Mutating a nanobody against a Chitinophagaceae intein

The target is an intein from Chitinophagaceae, possibly a single domain of it: MFRILLFFFFIFSVHFSNAQQVTVAELRKFMDYDHFRIDTTLKKRGYLLMQKDIDSTSSLYQYSHIDHKEDDKDGRPTVIRSVQYMDVNTEKYSSRLLTYRTYDKDEYKDISVYLLSHNFRCTEKYNFQGAENLVYNSGDQTIRIKIFTTPMGDGRKFTAYEVELGK

The starting nanobody, numbered sequentially along its chain, is: QVQLVESGGGLVQAEGSLRLSCLVSGDVYSVRQAGWYRQAPGKQREFVARILIGGVLEYADSVRGRFTISKDNSKKTLYLQMGSLQPEDTAVYYCRLISFDIYWGQGTQVTVSS

Computed backbone of the complex, before any changes:
């Protein structure tokens, strides 16, 4: 009886992860996905397309997971986490900048564990315009972390954690 | 809160020069792109020049060689140096900043007389 309860509790605890979180491993996969595959993946997780800005050489998409239960005093929904990517494609230059922003400290702990366990080393730390910047490298791969405080519409302040990938 | 304020517009003769400035107030994290757009009367807003991530410069074909975009991070200011101005350059010029959000300035009028 007791052994069975501990086993079910352990399995249930493993399933406590937030299914709407985007992991660093998934962000790294997104660097190689086309727009439709990213869009489909994020929408299946309940992300909403919040911004789209496209011109002849640049495409920007921003998806957010929002919580209407914590709308601010102006009735605007609270953004819980976001994925933004911007593609630039000219005749001579191609790039993608992918950013995941969360306000969840436990997600940031998971990000830190991933980086350490995948041989990323912090090679730079600096403060710039009120944000802490951490640069992680593993071979030729770079992941940037940015940590800063931002106000919400109701005047409360929250710590934002950004994971940024570029190629 | 972030605001972009353009200045330096005005009336100038053809072949003249102007320097536009865009002051960024507030805290902007993770700037991805900074640039200038313009809108002539009755036309859609069009791209003029921008600084891409990595410092790569891009210009619309109509202004390449005549306009120069630059920035001064210590002054939080984006510049557009406009030379060899023609009447076709007459427009309201807007700065735009892309971070996690997209910001636009209110615009500054440039009028080039023939």
């Amino acid at each position: 009886m007791f052994r069975i309860l501990l086993f079910f509790f352990f399995i249930f605890s493993v399933h406590f992860s937030n299914a709407q979180q985007v992991t660093v491993a998934e962000l790294r996969k997104f660097m190689d996905y086309d727009h439709f595959r990213i869009d489909t993946t994020l929408k299946k997780r309940g992300y909403l397309l919040m911004q789209k800005d496209i011109d002849s050489t640049s495409s920007l998409y921003q998806y957010s997971h929002i919580d209407h239960k914590e709308d601010d005093k102006d009735g605007r929904p609270t953004v819980i986490r976001s994925v933004q990517y911007m593609d630039v494609n000219t005749e001579k230059y191609s790039s993608r900048l992918l950013t995941y922003r969360t306000y969840d400290k436990d997600e940031y702990k998971d990000i830190s564990v991933y980086l350490l366990s995948h041989n990323f080393r912090c090679t730079e730390k600096y403060n710039f315009q009120g944000a802490e910047n951490l640069v992680y490298n593993s071979g030729d791969q770079t992941i940037r972390i940015k940590i800063f405080t931002t106000p919400m519409g109701d005047g409360r302040k929250f710590t934002a954690y950004e994971v940024e990938l570029g190629k | 809160q972030v605001q972009l304020v353009e200045s330096g517009g005005g009336l100038v003769q053809a072949e003249g020069s102007l320097r536009l400035s865009c002051l960024v107030s507030g805290d902007v994290y993770s700037v991805r792109q900074a640039g200038w757009y313009r809108q002539a009367p009755g036309k859609q807003r069009e791209f003029v020049a921008r600084i891409l991530i990595g410092g790569v410069l891009e210009y619309a074909d109509s202004v390449r060689g005549r306009f120069t975009i630059s920035k001064d991070n210590s002054k939080k200011t984006l510049y557009l140096q406009m030379g060899s101005l023609q009447p076709e350059d007459t427009a309201v010029y807007y700065c735009r900043l892309i971070s996690f959000d997209i910001y636009w300035g209110q615009g500054t009028q440039v009028t080039v007389s023939s």

All structures and affinity changes here are computed predictions, untested by experiment.

Round 1. R32L+F100A changes two nanobody loops. Arg32 in CDR1 hydrogen-bonds to the target's Gln84 and Thr99 and lies against Met86 and Leu97, while Phe100 in CDR3 rests on target Gln62, Ser82, Gln84, Thr99 and Arg101. Predicted affinity decreases sharply, and the starting design remains the parent. The variant has no reliable modelled pose. Leucine cannot make arginine's hydrogen bonds and alanine covers little surface, so either loss could be responsible.

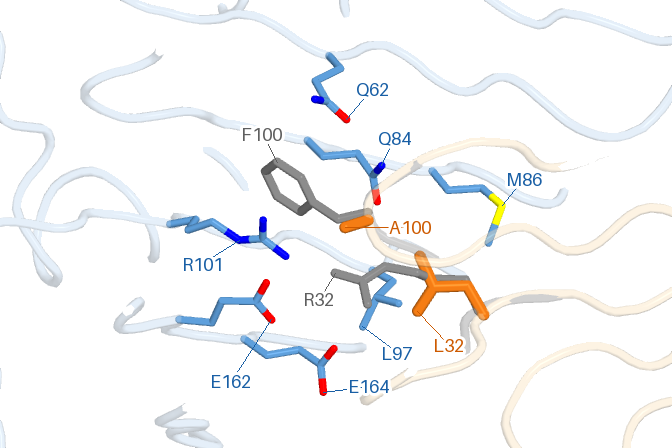
R32L+F100A near target Gln62, Gln84, Met86 and Arg101, with old side chains gray, new ones orange and target residues blue. Only one of the repeated predictions is pictured each time, with dashes for its possible hydrogen bonds; some don't hold up in repeat predictions, and the text doesn't count them.

Round 2. E58Q+F100T alters Phe100 together with Glu58 of CDR2, which hydrogen-bonds to target Thr57 and touches Thr90. The result is a large decrease in predicted affinity, and the pair is dropped. The nanobody's placement is uncertain. Glutamine can still hydrogen-bond, so the missing ring is the likelier cause, although the lost charge may contribute.

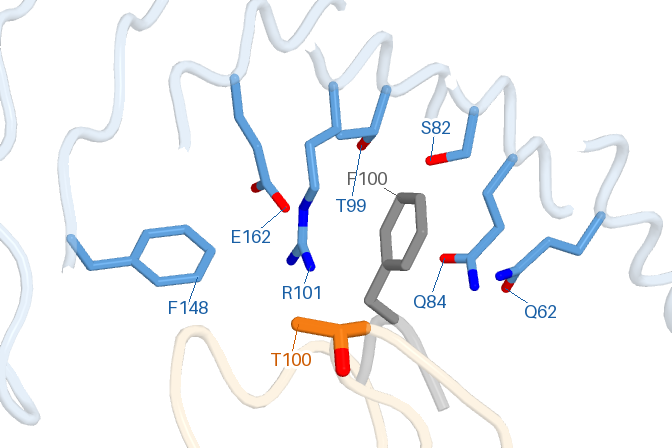
F100T with target Gln62, Ser82, Gln84, Thr99 and Arg101.

Round 3. I98Y+F100S falls within CDR3, where Ile98 contacts the target's Leu60 and Met86, close to the Phe100 site. Predicted affinity decreases steeply, leaving the parent unchanged. No dependable pose emerges. A ring at position 98 apparently cannot replace the one at 100, and it might cause crowding of its own.

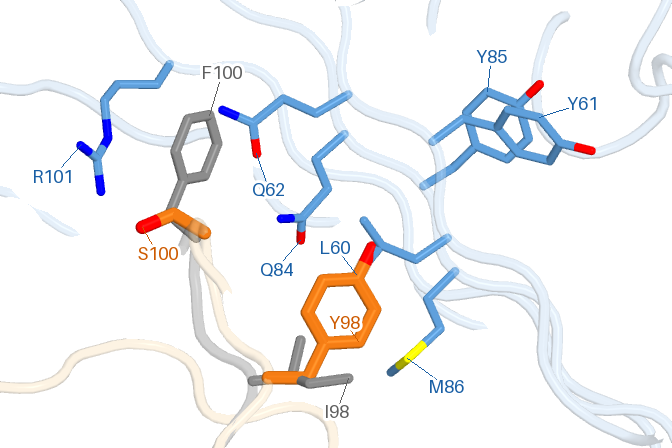
I98Y+F100S near target Leu60, Gln62, Gln84 and Met86.

Round 4. E58D+F100W shortens the acid that meets target Thr57 and enlarges the ring lying over target Gln84 and its neighbours. Predicted affinity increases, making this the new parent. Asp58 keeps the Thr57 hydrogen bond but leaves Thr90, and Trp100 retains phenylalanine's partners. Nanobody Gln33 gains a hydrogen bond to target Ser58, while those from Ser30 and Ser99 to the target disappear. The broader indole may cover these polar side chains more fully, but neither mutation is tested alone.

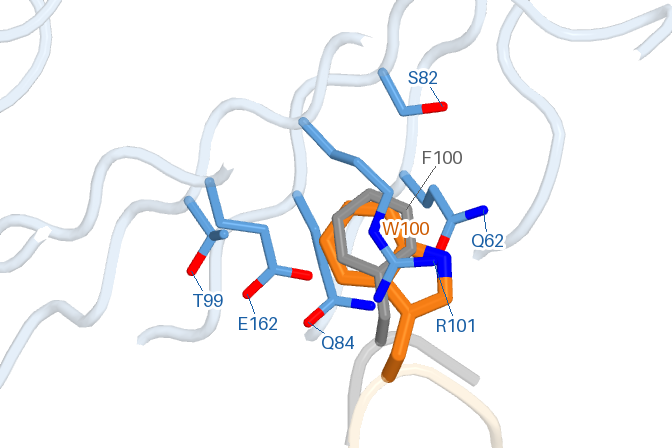
F100W among target Gln62, Ser82, Gln84, Thr99 and Arg101.

Round 5. L52F replaces a CDR2 leucine that sits against the target's Val88 and Tyr93. This brings a large increase in predicted affinity and is carried forward. Phe52 keeps Val88, gives up Tyr93 and reaches Ser58 and Met86 on the target, and nanobody Ser99 regains its backbone hydrogen bond to Gln84. As the only mutation, L52F earns the credit. Its flat ring probably fits this largely nonpolar stretch of strand better than a branched chain does.

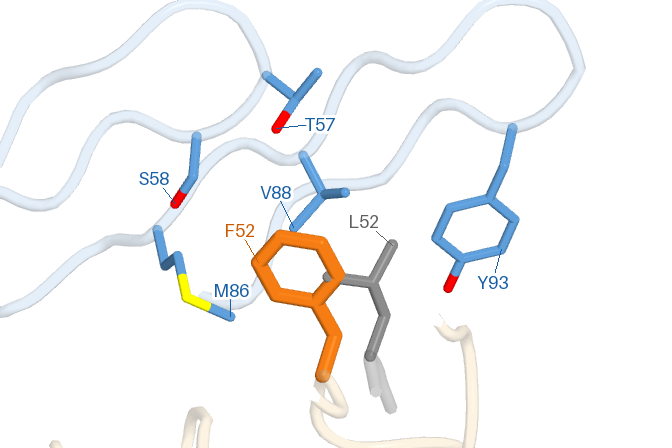
L52F beside target Ser58, Met86, Val88 and Tyr93.

Round 6. R50I+S99T involves Arg50 in CDR2, which forms a salt bridge with target Asp55 and a hydrogen bond with Thr57, and Ser99 in CDR3, whose backbone bonds to target Gln84. Predicted affinity decreases greatly, so the parent stays. Ile50 has no lasting partner, and Thr99 only grazes Gln84. Nanobody Arg32 gains a salt bridge to target Glu162, which evidently does not compensate. Leaving Asp55 without its positive partner is a plausible cost.

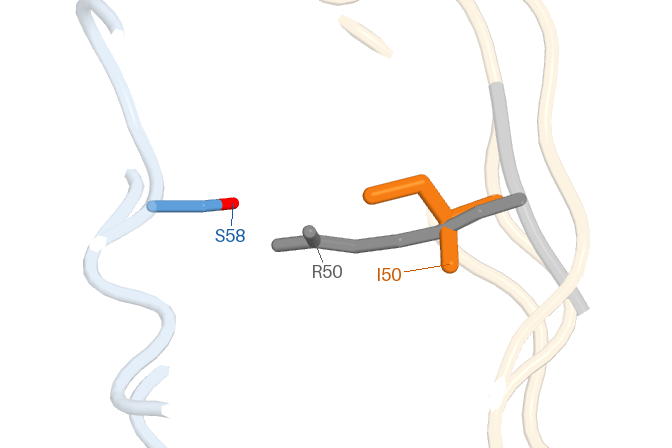
R50I beside target Ser58.

Round 7. V56T+W100T puts threonine in place of both CDR2 Val56, which touches target Tyr93, and Trp100, which spans the patch around target Gln84. A steep decrease in predicted affinity rules the pair out. The complex cannot be modelled with confidence. Position 56 becomes more polar, but the earlier rounds point more toward the loss of the large ring.

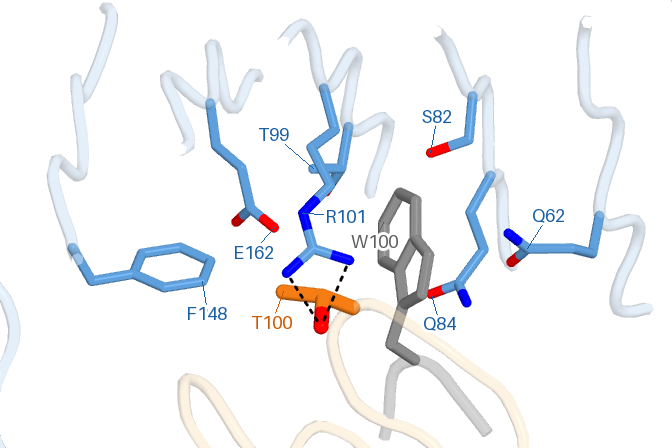
W100T with target Gln62, Ser82, Gln84, Thr99 and Arg101.

Round 8. Y29K+S30Y changes adjacent CDR1 residues: Tyr29 leans on target Phe148, and Ser30 now hydrogen-bonds to target Lys146. Predicted affinity decreases heavily, and neither mutation is kept. Lys29 merely brushes the target's Gln129 and Gly130. Tyr30 finds several partners there, hydrogen-bonding to Phe128, Gln129 and Asn133, yet CDR3 loses contacts with Gln51, Asp53 and Gln84. New contacts in one loop may therefore come at another's expense, and the ring against Phe148 is gone too.

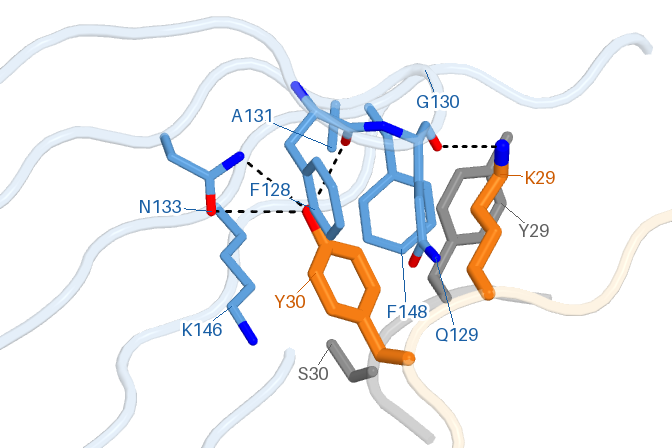
Y29K+S30Y near target Phe128, Gln129, Asn133, Lys146 and Phe148.

Round 9. D101G removes a CDR3 side chain that hardly reaches target Gln51. Predicted affinity is essentially unchanged, and the parent is retained. Gly101 is just as peripheral, and nanobody Gln33 loses its bond to target Ser58. Neither that bond nor the aspartate seems essential.

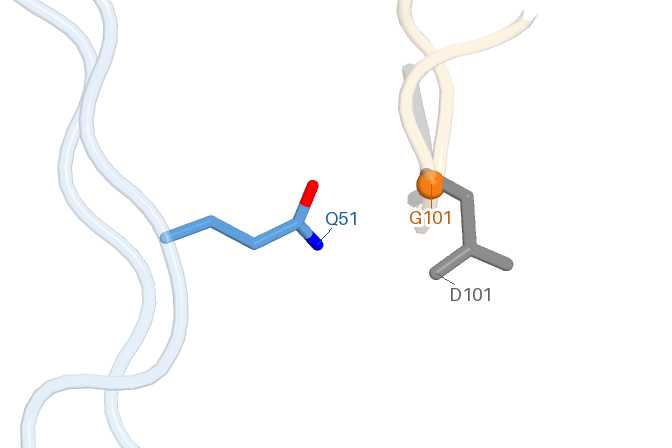
D101G next to target Gln51.

Round 10. Y29H+A34I exchanges the CDR1 ring on target Phe148 and enlarges Ala34, which has no stable contact with the target. Predicted affinity increases, and this variant becomes the parent. His29 touches target Ala131 as well as Phe148 and makes a backbone hydrogen bond to Lys146, while nanobody Asp27 meets target Gln129. Ile34 still contacts nothing on the target. The smaller ring may seat CDR1 better, or isoleucine may support the loop from within; the two effects are not separated.

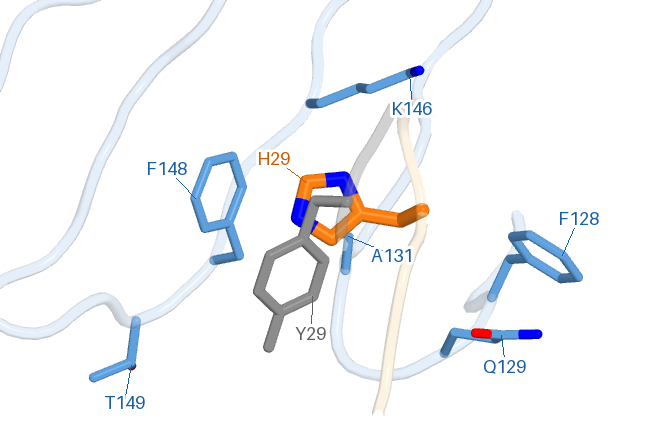
Y29H near target Ala131, Lys146 and Phe148.

Round 11. F52Q+W100A replaces two nanobody rings, one on target Ser58, Met86 and Val88 and the other on the Gln84 patch. Predicted affinity shows a large decrease, and the parent stands. No trustworthy pose is found. Polar glutamine is probably a poor match for methionine and valine, and alanine leaves most of tryptophan's space empty.

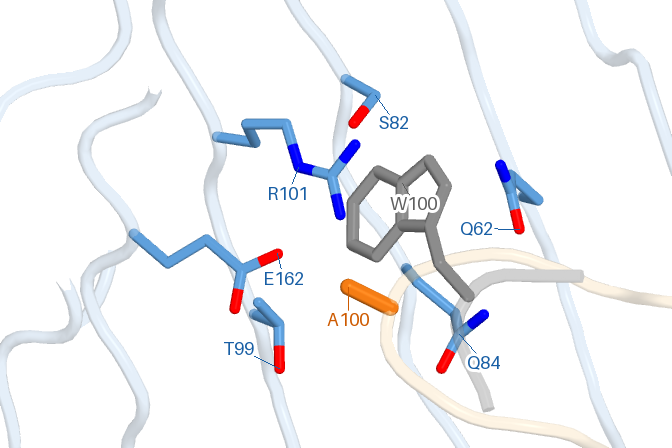
W100A with target Gln62, Ser82, Gln84, Thr99 and Arg101.

Round 12. R50K+V56Y swaps the CDR2 arginine bonded to target Asp55 and Thr57, along with the valine on target Tyr93. Predicted affinity decreases, so both are discarded. Lys50 preserves the salt bridge but misses Thr57, Tyr56 finds only Tyr93, and nanobody Ser99 loses its bond to Gln84. Arginine's forked tip may serve two partners better than lysine's single amine, though the bulkier Tyr56 could share the blame.

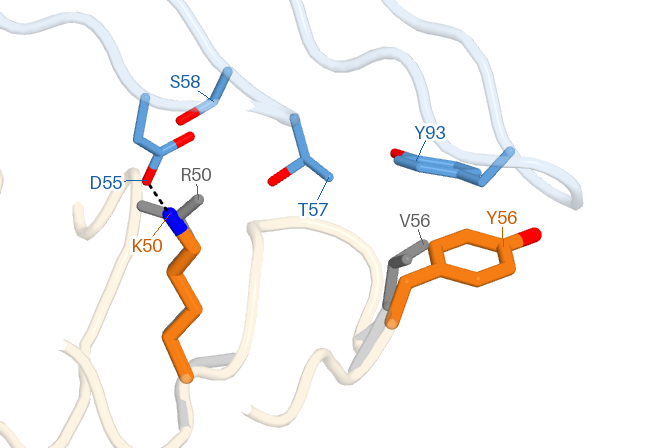
R50K+V56Y near target Asp55, Thr57 and Tyr93.

Round 13. S30E puts an acid where the nanobody's serine hydrogen-bonds to target Lys146. Predicted affinity holds about level, and the parent keeps serine. Glu30 forms a salt bridge with Lys146 but also approaches target Glu164, and the backbone bonds from nanobody His29 to Lys146 and Ser99 to Gln84 are lost. Attraction and repulsion may roughly cancel on this surface of mixed charge.

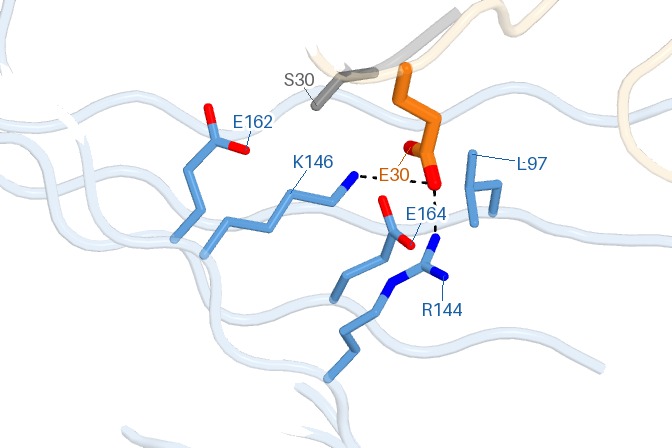
S30E among target Lys146, Glu162 and Glu164.

Round 14. R50N+S99G shrinks the nanobody's partner for target Asp55 and Thr57 and removes the side chain of Ser99, whose backbone meets target Gln84. There is a decrease in predicted affinity, and the pair is not adopted. Asn50 scarcely reaches Asp55, and Gly99 scarcely reaches Gln84. Nanobody Tyr37 picks up a hydrogen bond to Asp55, perhaps a partial substitute for the salt bridge. Glycine may also loosen CDR3.

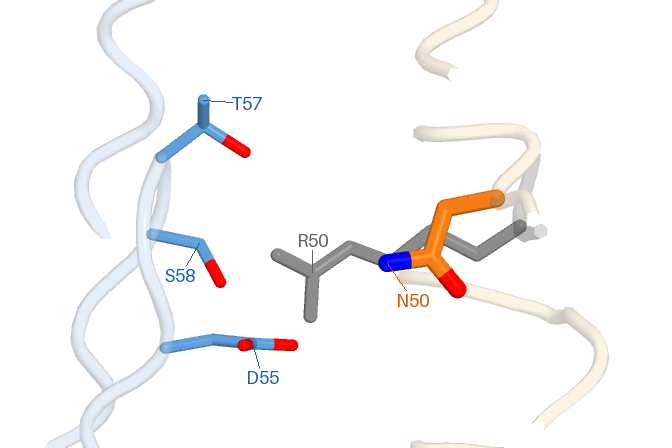
R50N near target Asp55, Thr57 and Ser58.

Round 15. R32Y replaces the CDR1 arginine that hydrogen-bonds to target Gln84 and Thr99, lies on Met86 and Leu97, and now forms a salt bridge with Glu164 despite the nearby positive Lys146. Predicted affinity decreases, so arginine stays. Tyr32 keeps both hydrogen bonds and adds target Leu60, but cannot form the salt bridge. The backbone bond of nanobody Trp100 also shifts from Gln84 to Gln62. This single mutation suggests that arginine's charge or flexible reach is worth more than extra packing.

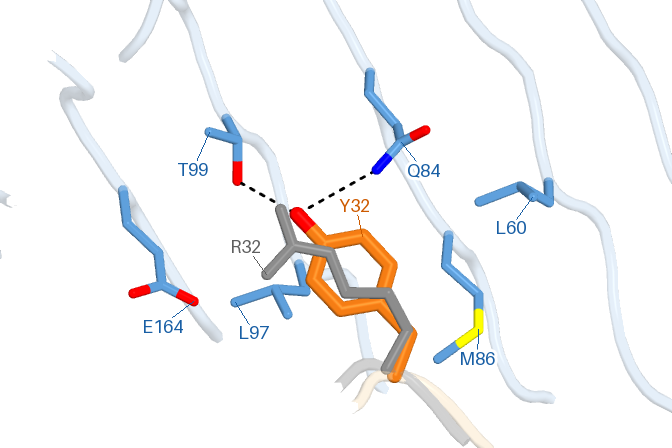
R32Y among target Leu60, Gln84, Met86, Thr99 and Glu164.

Round 16. H29A+R50E trims the CDR1 ring on target Ala131 and Phe148 and reverses the CDR2 charge facing target Asp55. Predicted affinity decreases drastically, and the parent is kept. The model gives no credible pose. Glu50 would be expected to repel Asp55, while Ala29 offers Phe148 little to rest against.

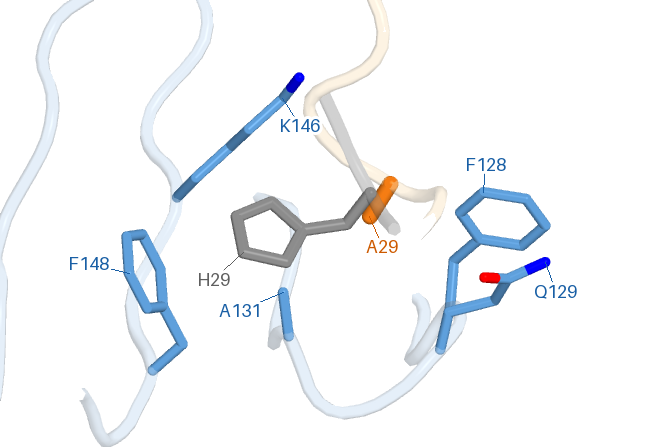
H29A near target Ala131, Lys146 and Phe148.

The best design is the parent from round 10, carrying Y29H+A34I+L52F+E58D+F100W. Its interface is confidently modelled, and its predicted affinity is far above that of the start: QVQLVESGGGLVQAEGSLRLSCLVSGDVHSVRQIGWYRQAPGKQREFVARIFIGGVLDYADSVRGRFTISKDNSKKTLYLQMGSLQPEDTAVYYCRLISWDIYWGQGTQVTVSS

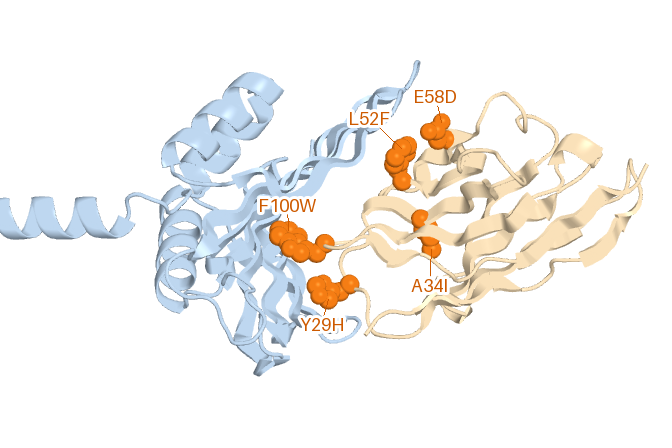
The final complex, with the target pale blue, the nanobody pale orange and the side chains that differ from the start as orange spheres.

Against this target, the predictions favor aromatic side chains laid across its strands. The clearest case is phenylalanine at nanobody position 52, on target Met86 and Val88. Position 100 appears to need a large ring over target Gln62, Ser82, Gln84, Thr99 and Arg101: every variant with a small residue there lacks a reliable pose, although each carries a second mutation. At position 29, the favored design has histidine against target Phe148, accompanied by Ile34.

The predictions also favor two nanobody arginines that combine charge pairing with hydrogen bonds: Arg32 for target Gln84, Thr99 and Glu164, and Arg50 for target Asp55 and Thr57. All replacements of Arg50 come with lower predicted affinity, though none is tested alone. Nanobody Asp58 supplies another hydrogen bond to Thr57, while position 101 tolerates glycine and position 30 glutamate, without gain. Avoid stripping the rings, giving up either arginine, or assuming that an added contact helps when it may displace others.